# Binding a Methyltransferase with Helices and a Loop

The site on ribosomal RNA small subunit methyltransferase G from Pseudomonadota mixes aromatic side chains, charged groups and exposed backbone. A binder must cover the greasy surface while replacing the hydrogen bonds that polar groups otherwise make with water.

Target sequence: MNKEDLKGHLEKRLKALGLSTTHTQQEALLDFVALLHRWNQAFNLTAVREPDLMIDRHIIDSLSIAPYLAGDDFLDVGTGAGLPGIPLSIVYPQRQFFLLDSNQKRQIFVSQAAKSLLLNNVQCICQTVQTYQAERKFSTILTRAFAPLAEMVQLCAHLLASDGRFFAMMGKTSSELLMLPPGFQVENLIKLKVPGERAERHLAIIKFE

The 74-residue starting minibinder: STKALLKDILEPIFMALLKKLVKADGDDDDYYDDDYDGDYASSSAFSGDSDVGSPYAGYYKALEKLNNAALDLV

Modelled complex:
Amino acid sequence: MNKEDLKGHLEKRLKALGLSTTHTQQEALLDFVALLHRWNQAFNLTAVREPDLMIDRHIIDSLSIAPYLAGDDFLDVGTGAGLPGIPLSIVYPQRQFFLLDSNQKRQIFVSQAAKSLLLNNVQCICQTVQTYQAERKFSTILTRAFAPLAEMVQLCAHLLASDGRFFAMMGKTSSELLMLPPGFQVENLIKLKVPGERAERHLAIIKFE
Amino acid sequence: STKALLKDILEPIFMALLKKLVKADGDDDDYYDDDYDGDYASSSAFSGDSDVGSPYAGYYKALEKLNNAALDLV
């Protein structure tokens, strides 16, 4: 699939998602896919190999939560290849994103991607979540495919602001996966409509009482 | 532009050096698991496989600083 075909594919998916983006933002998203595709050949950053599938399974998946986001500072725990953090930082240049991953290889890719895309709203943190001692707490903590939620909350709660929320991106759910430590509750569980995705996708929004 | 051309030359060199470092560190076959319906490796992804305490952590940092310095010269 050539660049013009990938651009058309991205535009169609963004329109189906209902997300308004500029031409410059769409070019940045395509540049990120191209960078991920090149680096993935050398470093096995994701199991998704083809650029058109990267658009659906990474870019559009990441942006599917955009309508529900609130606040201006975001911690992406276990960001991996920069997901969902990099796509969100491209479309929200006025919000601040902290991309946490303990793996040096993945963090170097994410840092180089942010530099290449001229993203001034991204900070890369190469630490375990347990050892990360942030100066400030975060209003929103993002996770992707990190279940069960009880474990995620236990690992990350020390980083959450008192009025903050976890935004946990999930596939299928169950009562066991949605169990939480005392004091936390699922404020919202949203079944996401993700263009190009047949599998179930959910967003669990979690708050401390 | 000159900056864009130099990035095209520097990126493969940087990736080749990084690949040698990753191989020496023993981290060259790891995949990020992005499967929502597969095994959740949540705690092991954060606690058991950290590179932060690795004897190679200083080398990763040094390599990236050198690359960033080279890119800043343009």

All structures and outcomes here are model predictions, untested by experiment. Each trial alters the current lead, initially the starting design, and swaps carry forward only where stated.

## Trial 1

Q: What follows from Y to T at position 31 and V to W at position 52, both in the binder's loop?

A: The modelled interaction stays about the same. T31 gives up tyrosine's contact with target N44 and only grazes R106, while W52 loses valine's hold on target S102 and Q127. Neither original contact appears essential.

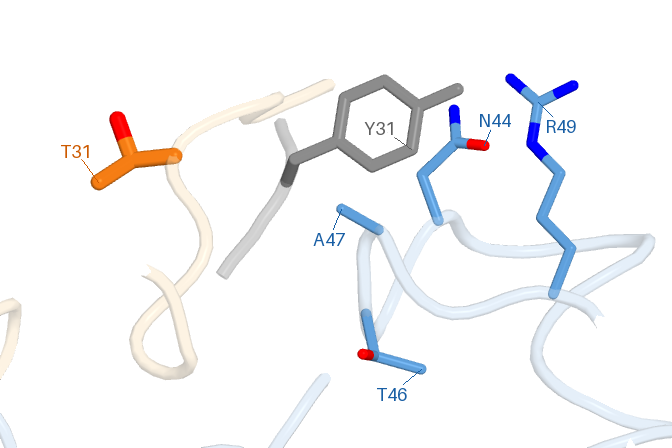
Y to T at position 31 (old side chain gray, new orange), with target N44, T46, A47 and R49 in blue. These views use one predicted model apiece and draw its polar contacts as dashes; the text goes by what most predictions agree on, which may be fewer bonds.

## Trial 2

Q: How does helix 2 take E to D at position 64 and N to Y at position 68?

A: The predicted effect is strongly negative. E64 hydrogen-bonds to target S111, and N68 bonds to target Q112 and touches K115. The variant cannot be placed reliably, so its contacts are unknown. The shorter acid, the bulky ring or both could be responsible.

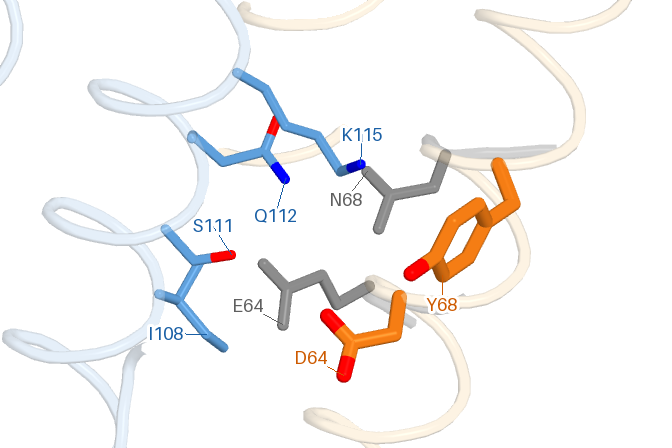
The swaps at positions 64 and 68, overlaid on the earlier pose, with target I108, S111, Q112 and K115.

## Trial 3

Q: What does S to D at loop position 43 do?

A: The calculation is essentially indifferent. Serine's hydrogen bonds to target E151 disappear, and aspartate merely brushes target S102, suggesting that those bonds contribute little.

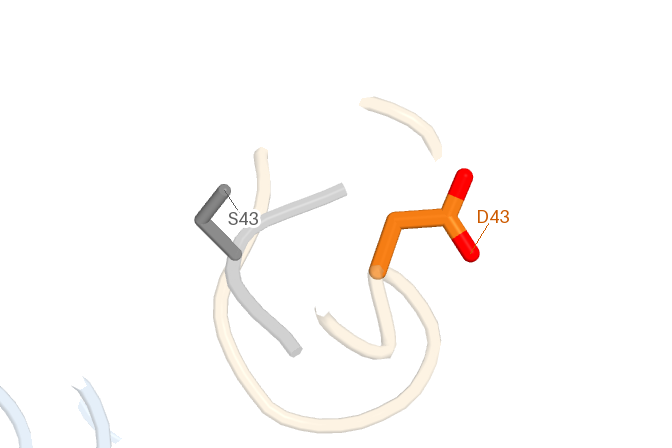
S to D at position 43, with the old binder overlaid on the new pose.

## Trial 4

Q: What about M to A at position 15 in helix 1, with V to E at loop position 52?

A: The pair is expected to hurt. Methionine covers target W39 and F43, whereas alanine reaches only W39. E52 loses valine's contacts with target S102 and Q127. Reduced burial of the aromatic patch is a plausible cause, though neither swap is isolated.

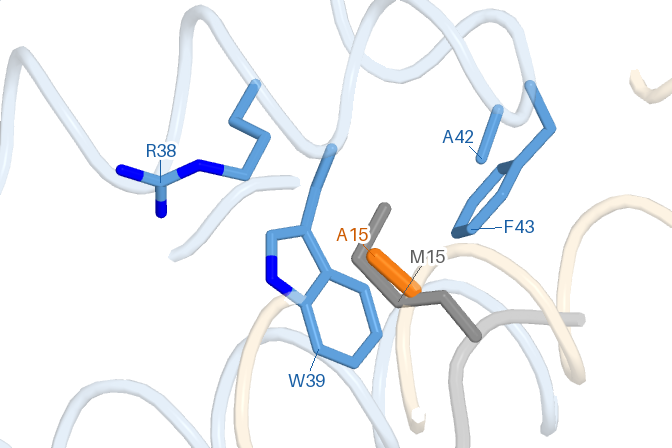
M to A at position 15, with target R38, W39, A42 and F43.

## Trial 5

Q: How does K to R at position 19 in helix 1 fare?

A: Predicted binding hardly moves. Both residues rest against target F43, probably because either long side chain offers the ring similar surface.

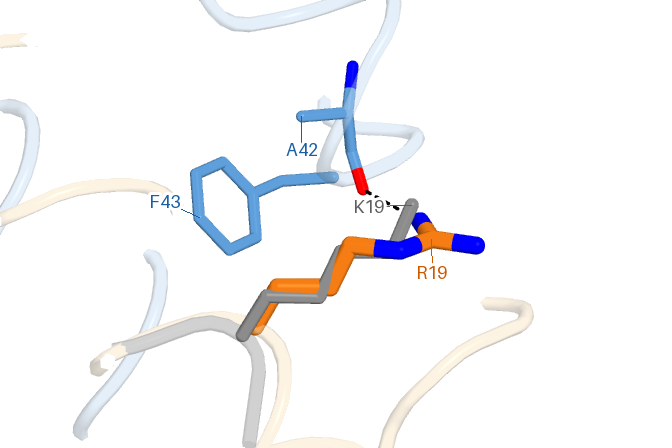
K to R at position 19, beside target A42 and F43.

## Trial 6

Q: What comes of S to T at loop position 47?

A: The predicted effect is neutral. Serine has no steady partner, while threonine, with its extra methyl group, meets target Q130 and L155. Added contact does not guarantee a gain.

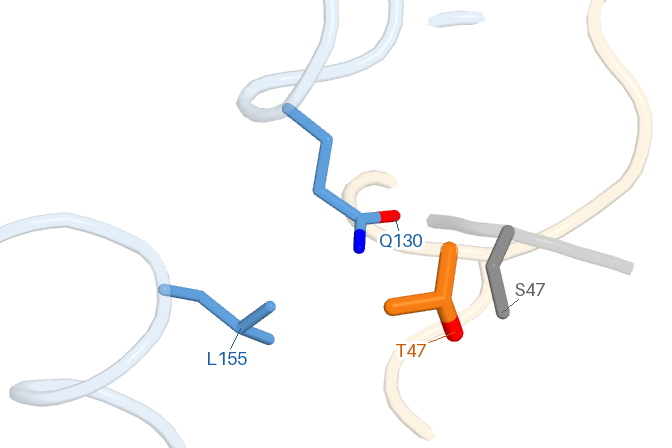
S to T at position 47, with target Q130 and L155.

## Trial 7

Q: What happens with N to Y at position 67 in helix 2?

A: The modelled interaction gets stronger, and this variant becomes the current lead. Asparagine hydrogen-bonds to target Q112, and tyrosine lies against that residue instead. The broad ring may bury enough surface to outweigh a bond that competes with water.

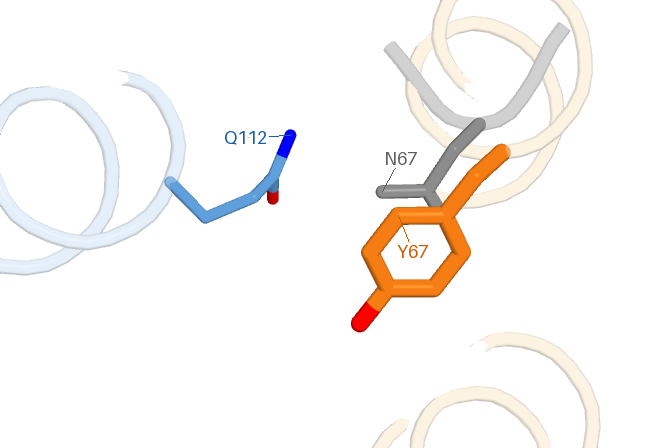
N to Y at position 67, beside target Q112.

## Trial 8

Q: How do M to I at position 15 in helix 1 and D to N at loop position 51 fare together?

A: They are favored by the calculation, and both join the current lead. Isoleucine preserves hydrophobic contact with target W39 and F43. D51 has no steady partner in the preceding lead, whereas N51 nestles against target Q104 and hydrogen-bonds with the backbones of S102 and Q104. Binder D29 also gains bonds to target N44. The neutral amide may settle the loop, but this trial cannot divide the credit.

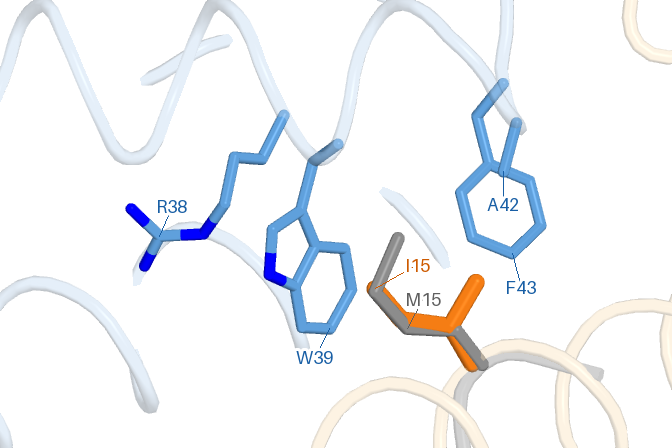
M to I at position 15, with target R38, W39, A42 and F43.

## Trial 9

Q: What is the effect of D to H at loop position 29?

A: Computed binding is little changed. Aspartate touches target F43, hydrogen-bonds with N44 and forms a salt bridge with K105, while histidine only skims K105. The contacts do not explain why this loss is tolerated.

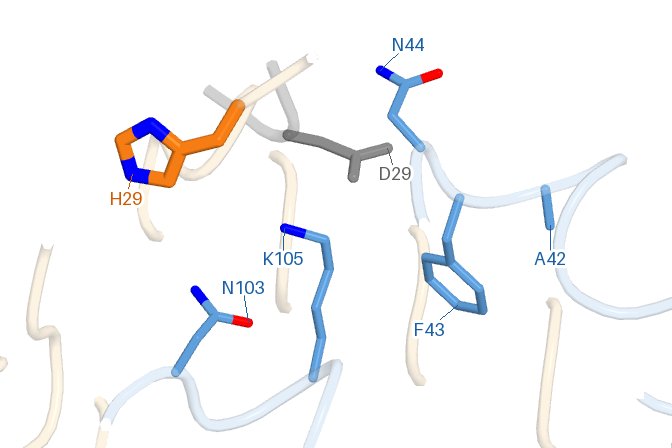
D to H at position 29, with target residues including F43, N44 and K105.

## Trial 10

Q: What results from E to W at position 11 in helix 1 and N to S at loop position 51?

A: The variant is expected to be a weaker binder. W11 leans on target R38 and W39 but forfeits glutamate's salt bridge to R38. S51 keeps most of asparagine's contacts, losing a hydrogen bond to target Q104. Either loss could matter.

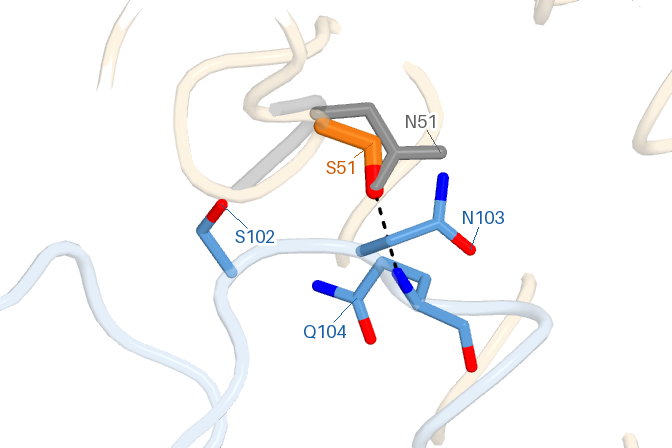
N to S at position 51, with target S102, N103 and Q104.

## Trial 11

Q: How does the loop respond to S to A at position 44 and N to D at position 51?

A: The modelled interaction weakens. Alanine lacks the hydroxyl that bonds to target D101, and D51 trades asparagine's bonds for glancing contact with target S102 through Q104. Both swaps may loosen the loop.

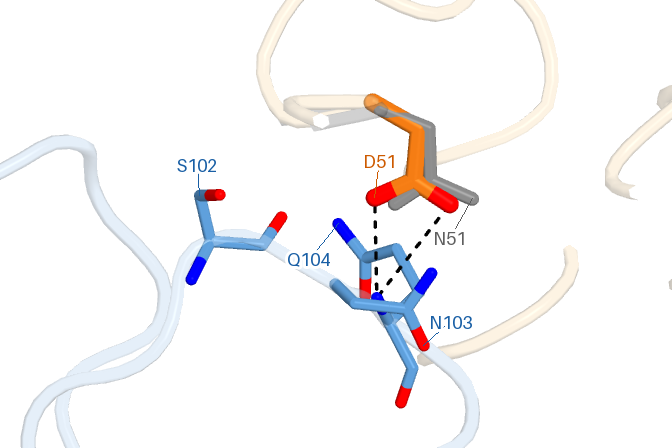
N to D at position 51, with target S102, N103 and Q104.

## Trial 12

Q: What does D to N at loop position 49 bring?

A: The prediction stays roughly level. N49 keeps the backbone hydrogen bond to target N103 but loses the salt bridge to R106. Binder D29 now pairs with that arginine, perhaps compensating.

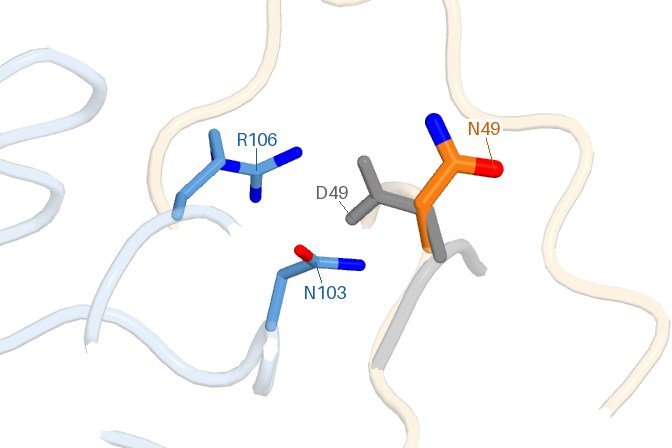
D to N at position 49, beside target N103 and R106.

## Trial 13

Q: What about G to D at position 38 with N to D at position 51, both in the loop?

A: The calculation disfavors them. Position 38 has no steady target contact before or after. D51 stays against target S102 through Q104 but loses a hydrogen bond to Q104. Added negative charge or the loss of glycine's flexibility might be the cost.

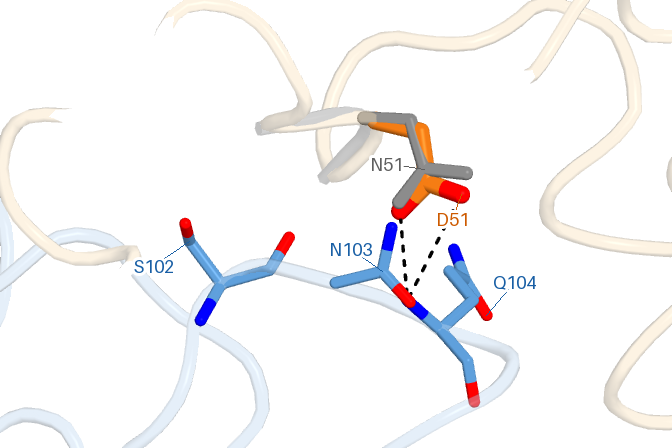
N to D at position 51, near target S102, N103 and Q104.

## Trial 14

Q: How does helix 1 take V to F at position 22?

A: The predicted effect is negative. Phenylalanine keeps valine's contact with target K105 and adds F43. However, binder D27 loses its bond to target N103, and binder D29 loses contact with target F43 and a bond to N44. The larger ring may crowd the loop.

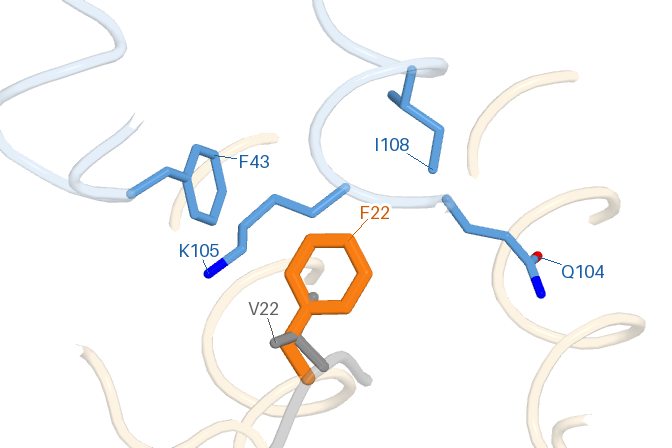
V to F at position 22, with target F43, Q104, K105 and I108.

## Trial 15

Q: What follows from the loop swaps Y to W at position 32 and V to N at position 52?

A: Modelled binding gets weaker. W32 retains target R106 and gains L45, but loses G80 and the backbone bond to N44. N52 bonds to the backbone of target S102 and still touches C126, but leaves Q127. Poorer fit at either position is possible.

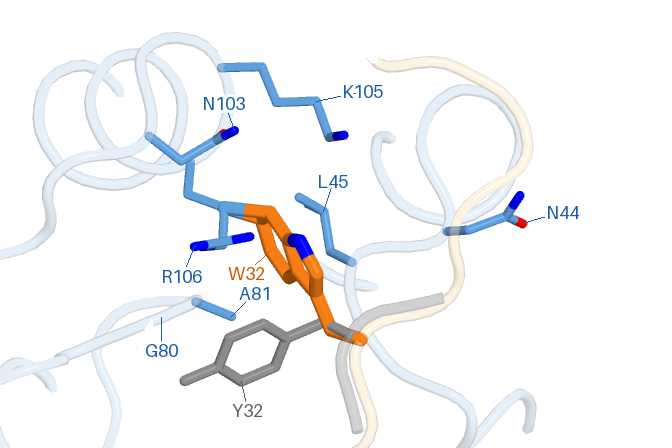
Y to W at position 32, with target residues including N44, L45, G80 and R106.

## Trial 16

Q: What happens in the loop with S to D at position 50 and N to D at position 51?

A: These swaps are expected to hurt. Position 50 stays peripheral, shifting from target S102 and T128 to T131. D51 loses asparagine's bonds to target S102 and Q104 and only grazes C126. Neighboring acids may repel each other and displace this segment.

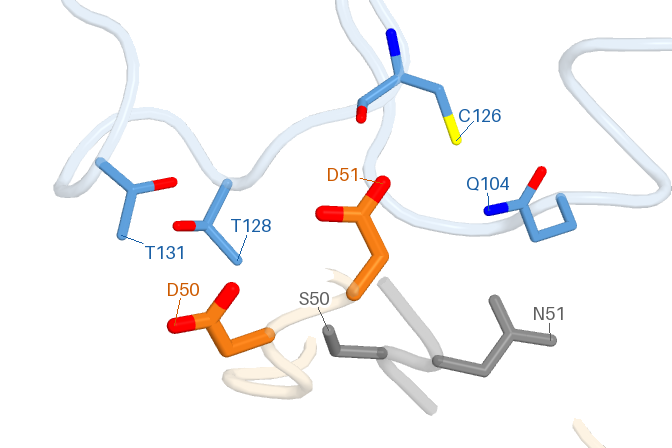
The swaps at positions 50 and 51, with the old binder overlaid on the new pose beside target Q104, C126, T128 and T131.

## What this target wants

The best design carries I15, N51 and Y67. It is expected to be a much stronger binder than the start, and its interface is modelled with confidence.

Final sequence: STKALLKDILEPIFIALLKKLVKADGDDDDYYDDDYDGDYASSSAFSGDSNVGSPYAGYYKALEKLYNAALDLV

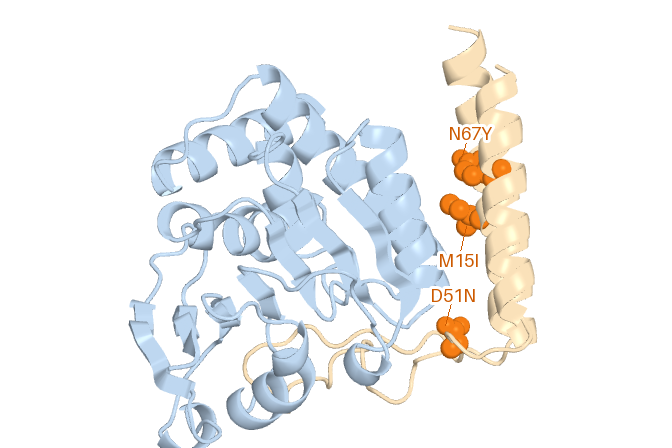
The final complex, with the target pale blue, the binder pale orange and changed side chains as orange spheres.

On binder helix 1, the predictions favor hydrophobic F14, I15 and L18 over the target patch of W39, F43 and I108, with compact V22 nearby and acidic E11 facing target R38. On helix 2, they favor aromatic Y67 against target Q112, flanked by the binder's hydrogen-bonding E64 and N68.

In the binder's loop, they favor a neutral amide at 51 along target S102 through Q104. Every replacement of N51 fares worse, although each comes with another swap. Binder Y32, Y36, Y40 and F46 supply aromatic contacts, but the last three are never varied.

The predictions argue against bulk at binder position 22 and especially against combining D64 with Y68. Alanine at 15 or 44, tryptophan at 11 or 32, and extra acids at 50 through 52 are also suspect, on the evidence of paired swaps only.